# Mutating a minibinder against a bacterial ligase D phosphoesterase domain

A phenylalanine was the most distinctive residue of the site, a large aromatic ring set in a short helix between an arginine and a serine. It belonged to the target, a bacterial DNA ligase D 3'-phosphoesterase domain-containing protein.

Target sequence: MNPLQEYTRKRNFRVTSEPKARILKKTKSKPLIFVVQEHHASHLHYDFRLELDGVLKSWAVPKGPSTTPGEKRLAVEVEDHPLGYAEFHGDIPEGEYGAGHVEIWDHGTWLSNGDPHDGLEKGHLEFTLKGSRLQGDWMLIRTRFSGKKAQWLLIKRSKPAELARTSSNLTHPEKILFTAEEPKKKRRRS

The binder was a 63-residue miniprotein with four helices.

Starting sequence: QKTLEEYIQIAEKYDEEGGFVEMILVLQEAYDAGYSAEELKERAIEIARRYGNEDNVEILEQL

Predicted structure:
Amino acid sequence: MNPLQEYTRKRNFRVTSEPKARILKKTKSKPLIFVVQEHHASHLHYDFRLELDGVLKSWAVPKGPSTTPGEKRLAVEVEDHPLGYAEFHGDIPEGEYGAGHVEIWDHGTWLSNGDPHDGLEKGHLEFTLKGSRLQGDWMLIRTRFSGKKAQWLLIKRSKPAELARTSSNLTHPEKILFTAEEPKKKRRRS
Amino acid sequence: QKTLEEYIQIAEKYDEEGGFVEMILVLQEAYDAGYSAEELKERAIEIARRYGNEDNVEILEQL
């Protein structure tokens, strides 16, 4: 199956300067890239893209990625993009899918924690980003119980070494170790 | 097979402890077991409101 079929179907390459659908082969030794593109369309949103299998796995993130650990950002899965799209910036003409202006907001490499194909299939992908703005450990969690849409959550994690070592990870046992404040306020924080 | 209420009790415990991701994963297990997506979403929102997790309420309402 052509992974870029949907990308191609949505675009008229006689009018857009977006890259044509091409699967670019890279050597297995090269790091996988990620990109975040800031898209000024009818509504501002961010496109979060991870290279895998010669394409860019892609999500629309309306509020953009958050660097605050534990903050959840909606990430709506969209069609795979050609690898060359990682360098795209500029205008998409009126009348075209995604009409507006695209800027590269962040760029770097990513590394999956475990098999990324399994993570994407199961809807639980953990990974590390090495970008200019986005760094550290992250996860994408698919929320199938919300209906028919392939909606995910993009979340920055606390340091994974502490989470991996004990049952006392930062999201659970740190609640007990915080100050002895009233439960209502502690429910919000820990 | 767990009942719906057993799934919800586990999800509630995770949300109370600040484990939003774990709560989501448990609710996905319940969905895979055949329980209604609409009911699971409604219950998740109720839990988040009960524990004052307003950020979780906001994100759950967008789903």
């Amino acid at each position: 199956m052509n992974p870029l079929q949907e990308y191609t179907r949505k675009r008229n390459f006689r009018v857009t300067s977006e890259p044509k659908a091409r699967i670019l082969k890279k050597t297995k030794s090269k790091p996988l890239i990620f990109v975040v593109q800031e898209h000024h369309a009818s509504h501002l949103h961010y496109d979060f893209r991870l290279e895998l299998d010669g394409v860019l796995k892609s999500w629309a993130v309306p509020k953009g990625p958050s660097t605050t650990p534990g903050e959840k950002r909606l990430a709506v899965e969209v069609e795979d993009h050609p690898l060359g799209y990682a360098e795209f910036h500029g205008d998409i003409p009126e009348g075209e899918y995604g009409a507006g202006h695209v800027e590269i907001w962040d760029h770097g490499t990513w590394l999956s924690n475990g098999d990324p194909h399994d993570g994407l299939e199961k809807g639980h992908l953990e990974f590390t980003l090495k970008g200019s703005r986005l760094q550290g450990d992250w996860m994408l969690i698919r929320t199938r119980f919300s209906g028919k849409k392939a909606q995910w959550l993009l979340i920055k994690r606390s340091k994974p070494a502490e989470l991996a070592r004990t049952s006392s990870n930062l999201t659970h046992p740190e609640k007990i170790l915080f100050t002895a404040e009233e439960p209502k306020k502690k429910r919000r924080r820990s | 097979q767990k009942t719906l209420e057993e799934y919800i009790q586990i999800a509630e415990k995770y949300d109370e402890e600040g484990g939003f991701v774990e709560m989501i994963l448990v609710l996905q297990e319940a969905y895979d077991a055949g329980y209604s997506a609409e009911e699971l979403k409604e219950r998740a929102i109720e839990i988040a409101r009960r524990y004052g997790n307003e950020d979780n309420v906001e994100i759950l309402e967008q789903l």

Every structure and binding effect described here was computed, and none was measured. Each mutant was made from the best design so far, called the parent, and compared with it.

## p.Glu6Asp

This mutation shortened an acidic side chain in binder helix 1. The starting design could not be placed reliably on the target, so the contacts of Glu6 were unknown. The variant showed essentially unchanged predicted binding and was not kept. Its placement was just as uncertain, and keeping the charge may have made the change too mild to matter.

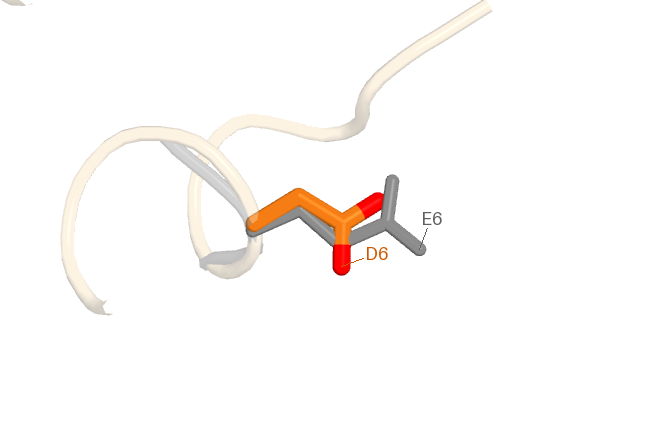
Close-up of p.Glu6Asp with the parent laid onto the mutant's pose, the old side chain gray and the new one orange; target residues, blue in these close-ups, were too distant to be drawn. Here and below, any dashes link polar atoms that lie close in one sampled model; the text goes by what most predictions agree on, which may be fewer bonds.

## p.Lys41Trp

Lys41 in binder helix 3, with no assignable partner, became a bulky tryptophan. As far as predicted binding went, the mutation was detrimental, and the parent stayed. No dependable binding mode emerged, so contacts could not explain the loss.

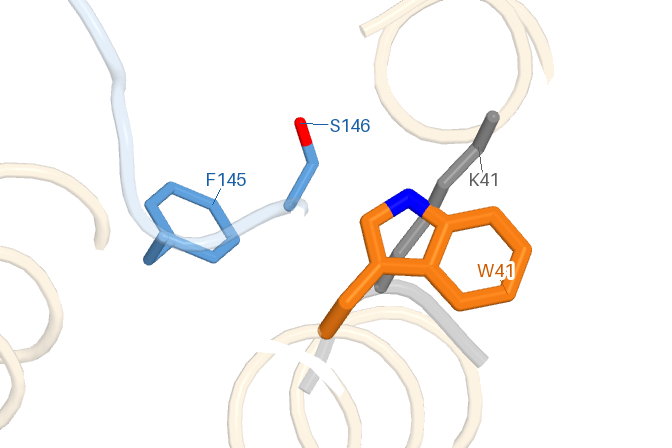
The site of p.Lys41Trp, with target Phe145 and Ser146.

## p.Leu63Ala

The binder's C-terminal loop residue, Leu63, whose contacts were also unknown, was trimmed to alanine. Relative to the parent, modelled binding deteriorated, and leucine was retained. The lost nonpolar surface may have mattered, but the complex was too uncertain to show where.

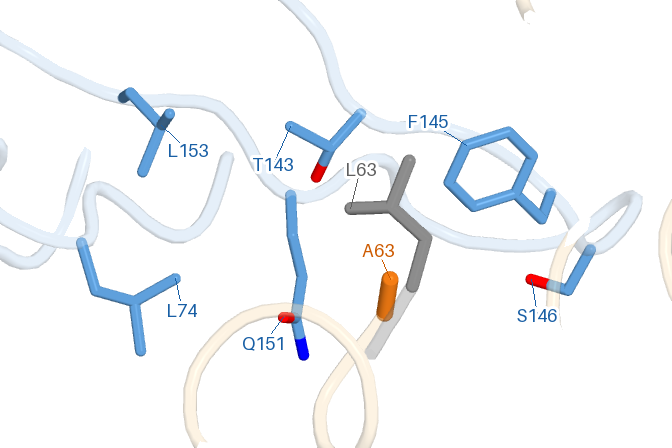
The site of p.Leu63Ala, among target residues including Leu74, Thr143, Phe145 and Leu153.

## p.Asp32Asn

In binder helix 2, Asp32, with no established partner, became its neutral amide counterpart. The prediction was that binding went down, and the mutant was dropped. Its position on the target remained unresolved. Because the two side chains were nearly the same size, the result suggested that the negative charge was useful.

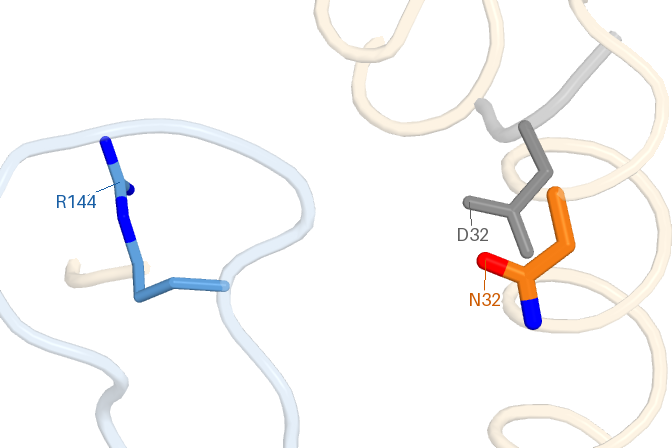
The site of p.Asp32Asn, with target Arg144.

## p.Gln28Met

Gln28, a turn earlier in binder helix 2 and likewise without defined contacts, became methionine. The variant showed reduced predicted binding and was discarded. It had no trustworthy pose either, although exchanging an amide for a thioether plausibly cost useful hydrogen bonding.

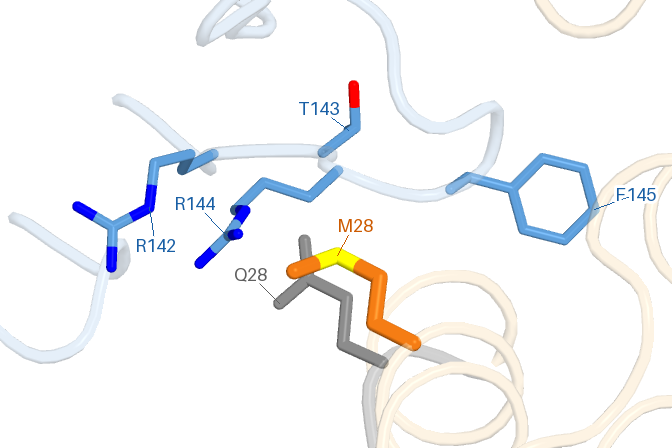
The site of p.Gln28Met, with target Arg142, Thr143, Arg144 and Phe145.

## p.Lys2Leu

Lys2, in the binder's N-terminal loop and with no known partner, became an uncharged leucine. For predicted binding the mutation was beneficial, and this mutant became the parent. The binder could now be placed on the target, yet Leu2 made no consistent contact with it. The effect may therefore have been indirect, perhaps through the binder's own fold.

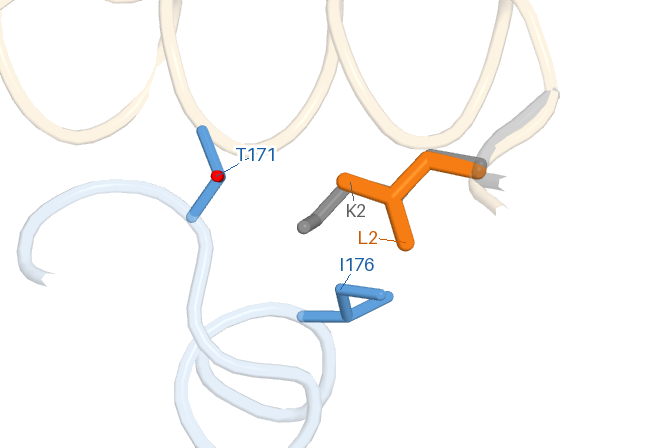
The site of p.Lys2Leu, with the parent laid onto the mutant's pose beside target Thr171 and Ile176.

## p.Gln62Glu

Gln62 in binder helix 4, which grazed target Lys63, Leu74, Lys148 and Gln151, became glutamate. Against the parent, computed binding persisted about unchanged, so glutamine stayed. Glu62 only brushed target Leu74 and Gln151. It formed no salt bridge with either lysine, which probably explained why the added charge earned nothing.

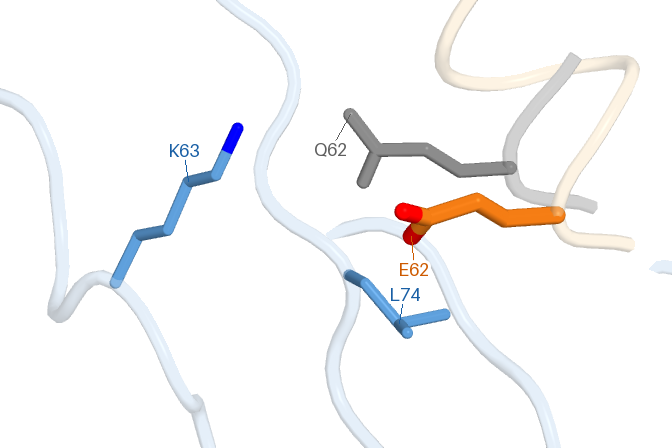
The site of p.Gln62Glu, with target Lys63 and Leu74.

## p.Gln28Leu

Binder Gln28, now seen hydrogen-bonding to the backbone of target Arg144, became leucine. Here the prediction was that binding fell sharply, and the mutant was rejected. The binder no longer had a well-defined position. Leucine, like methionine, lacked the amide, so both results pointed to a need for a polar group facing the target's main chain.

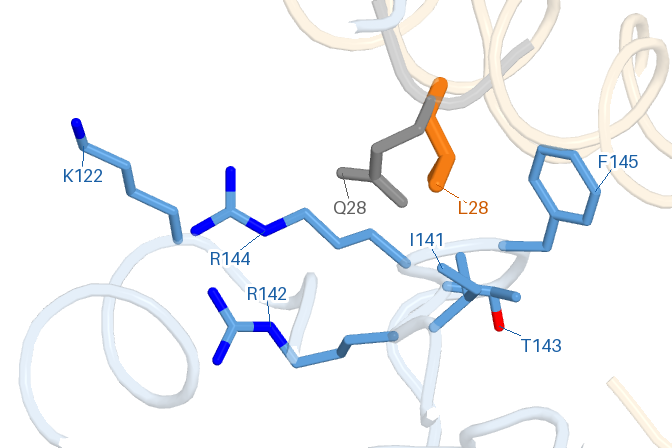
The site of p.Gln28Leu, with target Lys122 and the stretch from Ile141 to Phe145.

## p.Leu63Arg

Binder Leu63, which rested against target Thr143, became arginine. The variant showed weaker predicted binding and was not kept. Its placement became uncertain. Taken with the alanine result, this suggested that the position needed a side chain both sizeable and nonpolar.

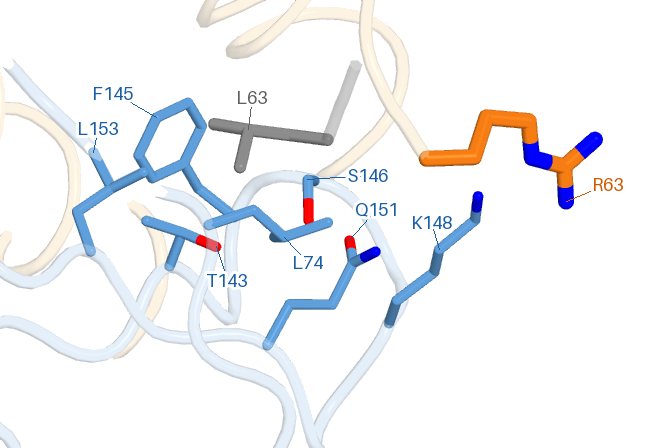
The p.Leu63Arg mutant laid onto the parent's pose, near target residues including Thr143, Phe145 and Lys148.

## p.Lys13Leu

Lys13 in binder helix 1, which had no lasting contact with the target, became leucine. In terms of modelled binding this was detrimental, and lysine remained. The complex lost its clear arrangement, though Lys13 had offered no contact to explain that. The charged side chain may simply have suited the binder's surface better.

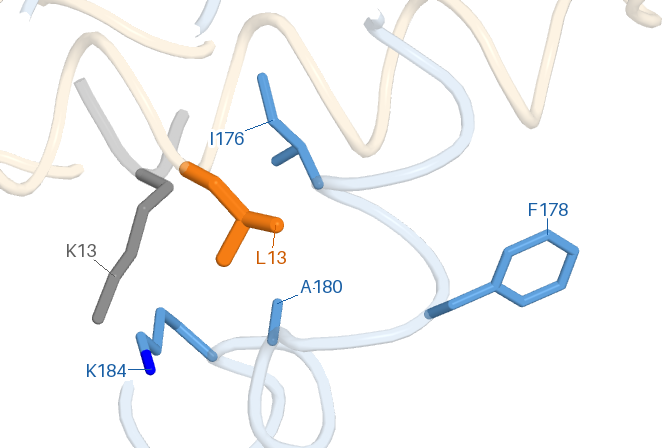
The site of p.Lys13Leu, with target Ile176, Phe178, Ala180 and Lys184.

## p.Tyr14Phe

Tyr14 in binder helix 1 lay against target Leu170, and this mutation removed its hydroxyl. Compared with the parent, predicted binding held about level, and tyrosine stayed. Phe14 still met Leu170 and also reached target Ile176. In this pose, the ring alone seemed sufficient for packing against aliphatic side chains.

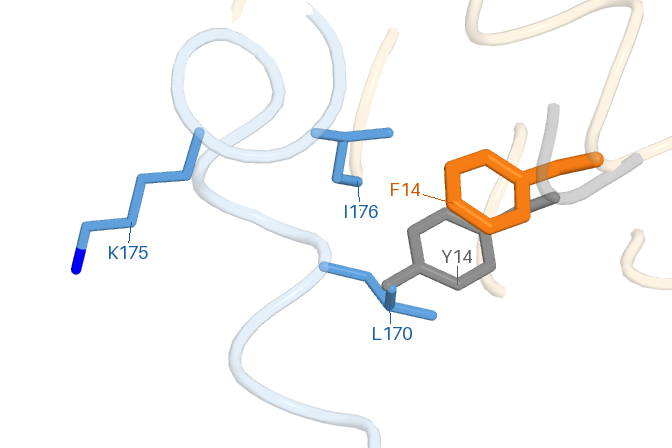
The site of p.Tyr14Phe, with target Leu170, Lys175 and Ile176.

## p.Ile24Ala

Ile24 in binder helix 2, which pressed against target Phe145, was cut back to alanine. The computed verdict was that binding went down, so isoleucine was kept. The mutant could not be positioned reliably. A methyl group was probably too small to cover the aromatic ring as the branched side chain had.

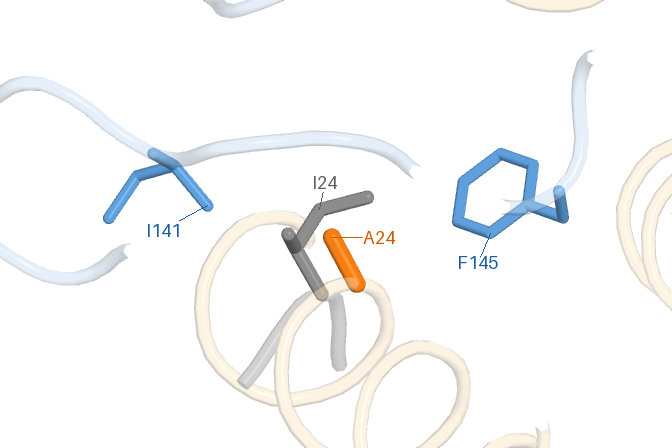
The site of p.Ile24Ala, with target Ile141 and Phe145.

## p.Ile10Val

Ile10 in binder helix 1, with no regular target partner, became the smaller valine. The variant showed much the same predicted binding and was not carried forward. The binder shifted, and Val10 met target Pro173, Ile176 and Leu177. Binder Glu6 also reached Leu177, binder Glu22 touched target Thr166, and binder Tyr14 hydrogen-bonded to the backbone of target Asn169. These extra contacts apparently amounted to an alternative fit of similar quality.

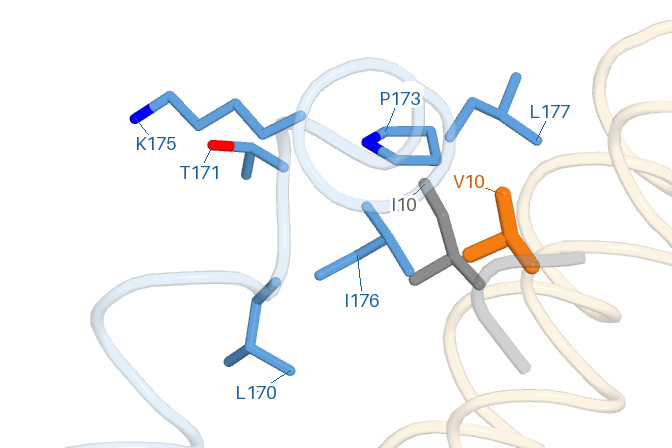
The site of p.Ile10Val, among target residues including Pro173, Ile176 and Leu177.

## p.Leu25His

Leu25 in binder helix 2, which only skimmed target His124 and Ile141, became histidine. As far as predicted binding went, the mutation was beneficial, and it joined p.Lys2Leu in the parent. His25 packed against both residues and hydrogen-bonded to His124. As the pose adjusted, binder Gln28 gained packing with target Arg144 and a hydrogen bond to the Phe145 backbone, while binder Ala37 met target Ser146. The imidazole probably suited this partly polar patch by offering both a flat face and hydrogen-bonding nitrogens.

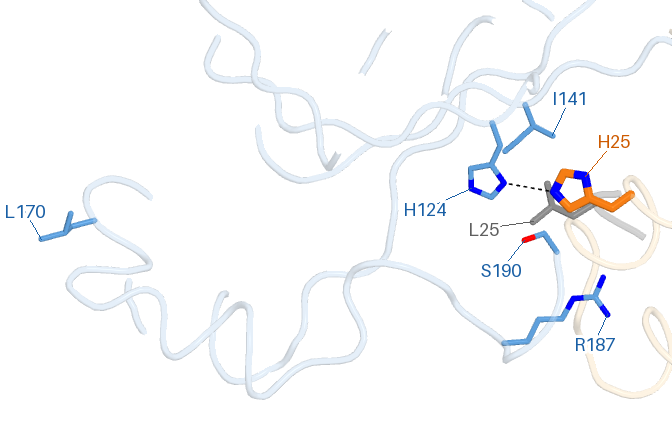
The site of p.Leu25His, among target residues including His124, Ile141 and Leu170.

## p.Tyr14Phe

The hydroxyl of binder Tyr14 was removed again, this time from a parent in which the residue had no persistent target contact. Relative to that parent, modelled binding deteriorated, and tyrosine was retained. The pose moved, and Phe14 found no stable partner either, so contacts did not explain the loss. A mutation that had been neutral in one background was thus unfavorable in another.

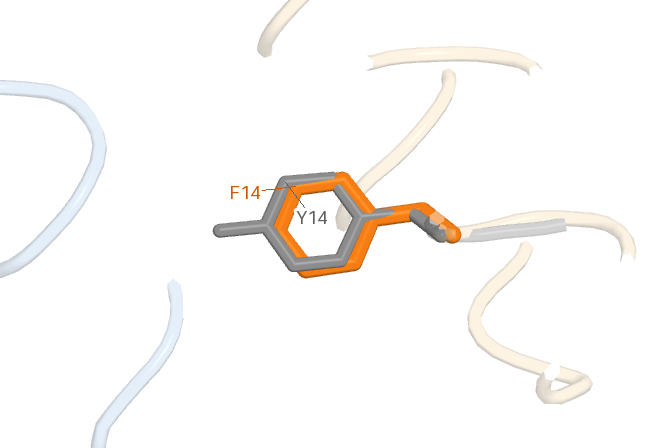
The site of p.Tyr14Phe, with the parent laid onto the mutant's pose and no target residue near enough to be drawn.

## p.Gln28Asn

Binder Gln28 lay against target Arg144 and hydrogen-bonded to the backbone of Arg144 and Phe145. The mutation shortened it by one methylene. The prediction was that binding rose greatly, and the mutant became the parent. Asn28 kept those interactions and added a hydrogen bond to the backbone of target Arg142, while a shift in pose brought binder Ile24 against target Thr143. Unlike methionine and leucine, asparagine preserved the amide, and its shorter, less flexible side chain probably matched this stretch of main chain more closely.

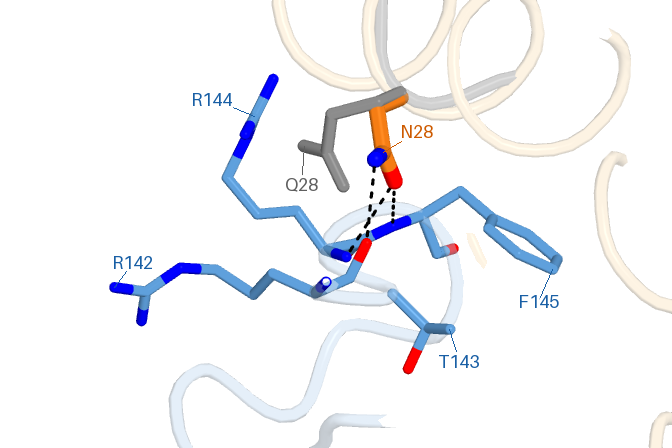
The site of p.Gln28Asn, with the parent laid onto the mutant's pose beside target Arg142, Thr143, Arg144 and Phe145.

## p.Glu29Ile

Glu29 in binder helix 2, which did not consistently touch the target, became isoleucine. The variant showed roughly unchanged predicted binding and was set aside. Ile29 packed against target Leu177, as did binder Tyr7 and Ile10, and binder Tyr14 hydrogen-bonded to the backbone of target Ile176. As with p.Ile10Val, engaging this segment brought no clear gain, perhaps because it lay in a mobile region near the target's C-terminus.

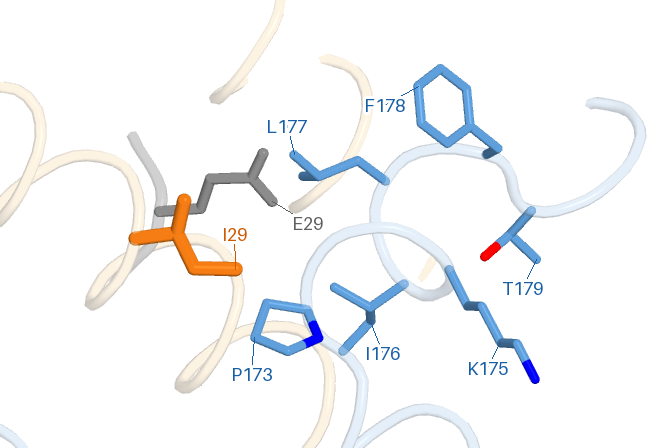
The site of p.Glu29Ile, among target residues including Ile176, Leu177 and Phe178.

## p.Asn28Asp

Binder Asn28, which touched target Arg144 and hydrogen-bonded to the backbone of Arg142, Arg144 and Phe145, became aspartate. For predicted binding this was detrimental, and asparagine stayed. Asp28 formed a salt bridge with Arg144 and both packed against and hydrogen-bonded to target Thr143. It kept the backbone bonds to Arg144 and Phe145 but lost the one to Arg142, plausibly because a carboxylate could not donate a hydrogen bond.

The pose also changed. Binder Glu22 and His25 lost their packing with target Leu170 and His124, respectively. Binder Asp55 gained a hydrogen bond to the backbone of target Lys72 but came up against the like charge of target Glu71. Together, these costs seemed to outweigh the salt bridge.

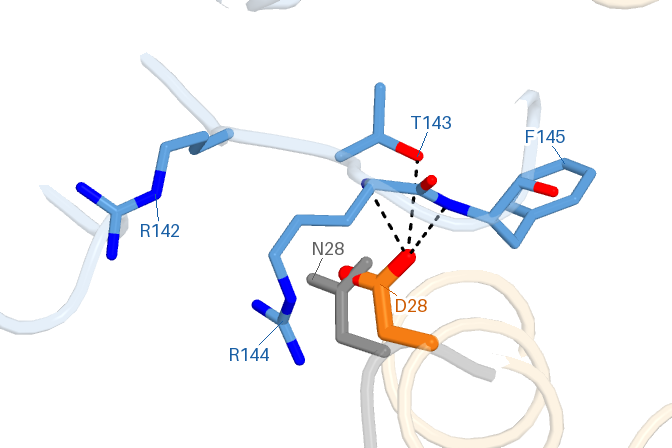
The site of p.Asn28Asp, with target Arg142, Thr143, Arg144 and Phe145.

## The resulting design

The best design overall was p.Lys2Leu + p.Leu25His + p.Gln28Asn. Its predicted binding was far better than that of the starting design, and its interface was modelled with confidence.

Final sequence: QLTLEEYIQIAEKYDEEGGFVEMIHVLNEAYDAGYSAEELKERAIEIARRYGNEDNVEILEQL

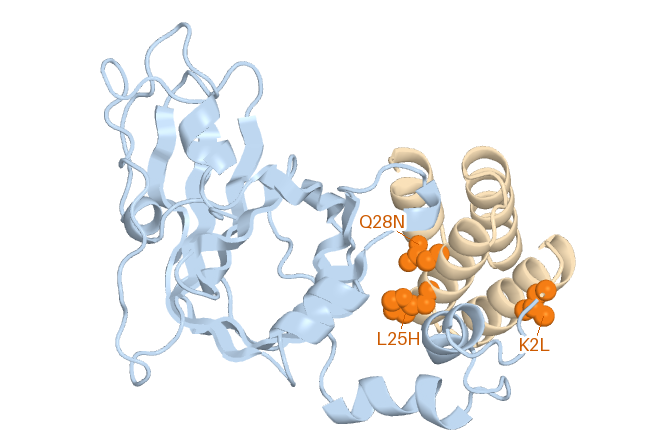
The whole final complex, with the target pale blue, the binder pale orange and the side chains that differed from the start as orange spheres.

## What the target wanted from a binder

The predictions favored an interface centered on binder helix 2. Position 28 did best with a short, neutral amide that could bond to the target backbone at Arg142, Arg144 and Phe145. At position 25, histidine paired with target His124 was preferred to leucine.

They also favored substantial nonpolar side chains around target Phe145, supplied by binder Ile24, Leu27, Tyr31, Leu40 and Leu63, although only positions 24 and 63 were tested. Binder Phe20 and Ile59 extended the packing to target Lys72 and Leu153, and binder Val21 to target Met139 and Ile141, all untested by mutation. Acidic residues met the site's positive charges: binder Asp32 paired with target Arg144, consistent with its advantage over asparagine, and binder Glu58 with target Lys63. Leucine was favored at binder position 2 without an evident contact.

The models argued against a nonpolar or acidic residue at binder position 28, alanine at 24 or 63, arginine at 63, and neutralizing Asp32. For less clear reasons they also disfavored tryptophan at 41, leucine at 13 and, once His25 was present, phenylalanine at 14. Extra contacts around target Ile176 and Leu177 brought no clear predicted benefit, whereas the largest gain came from fitting an amide to the backbone beside Phe145.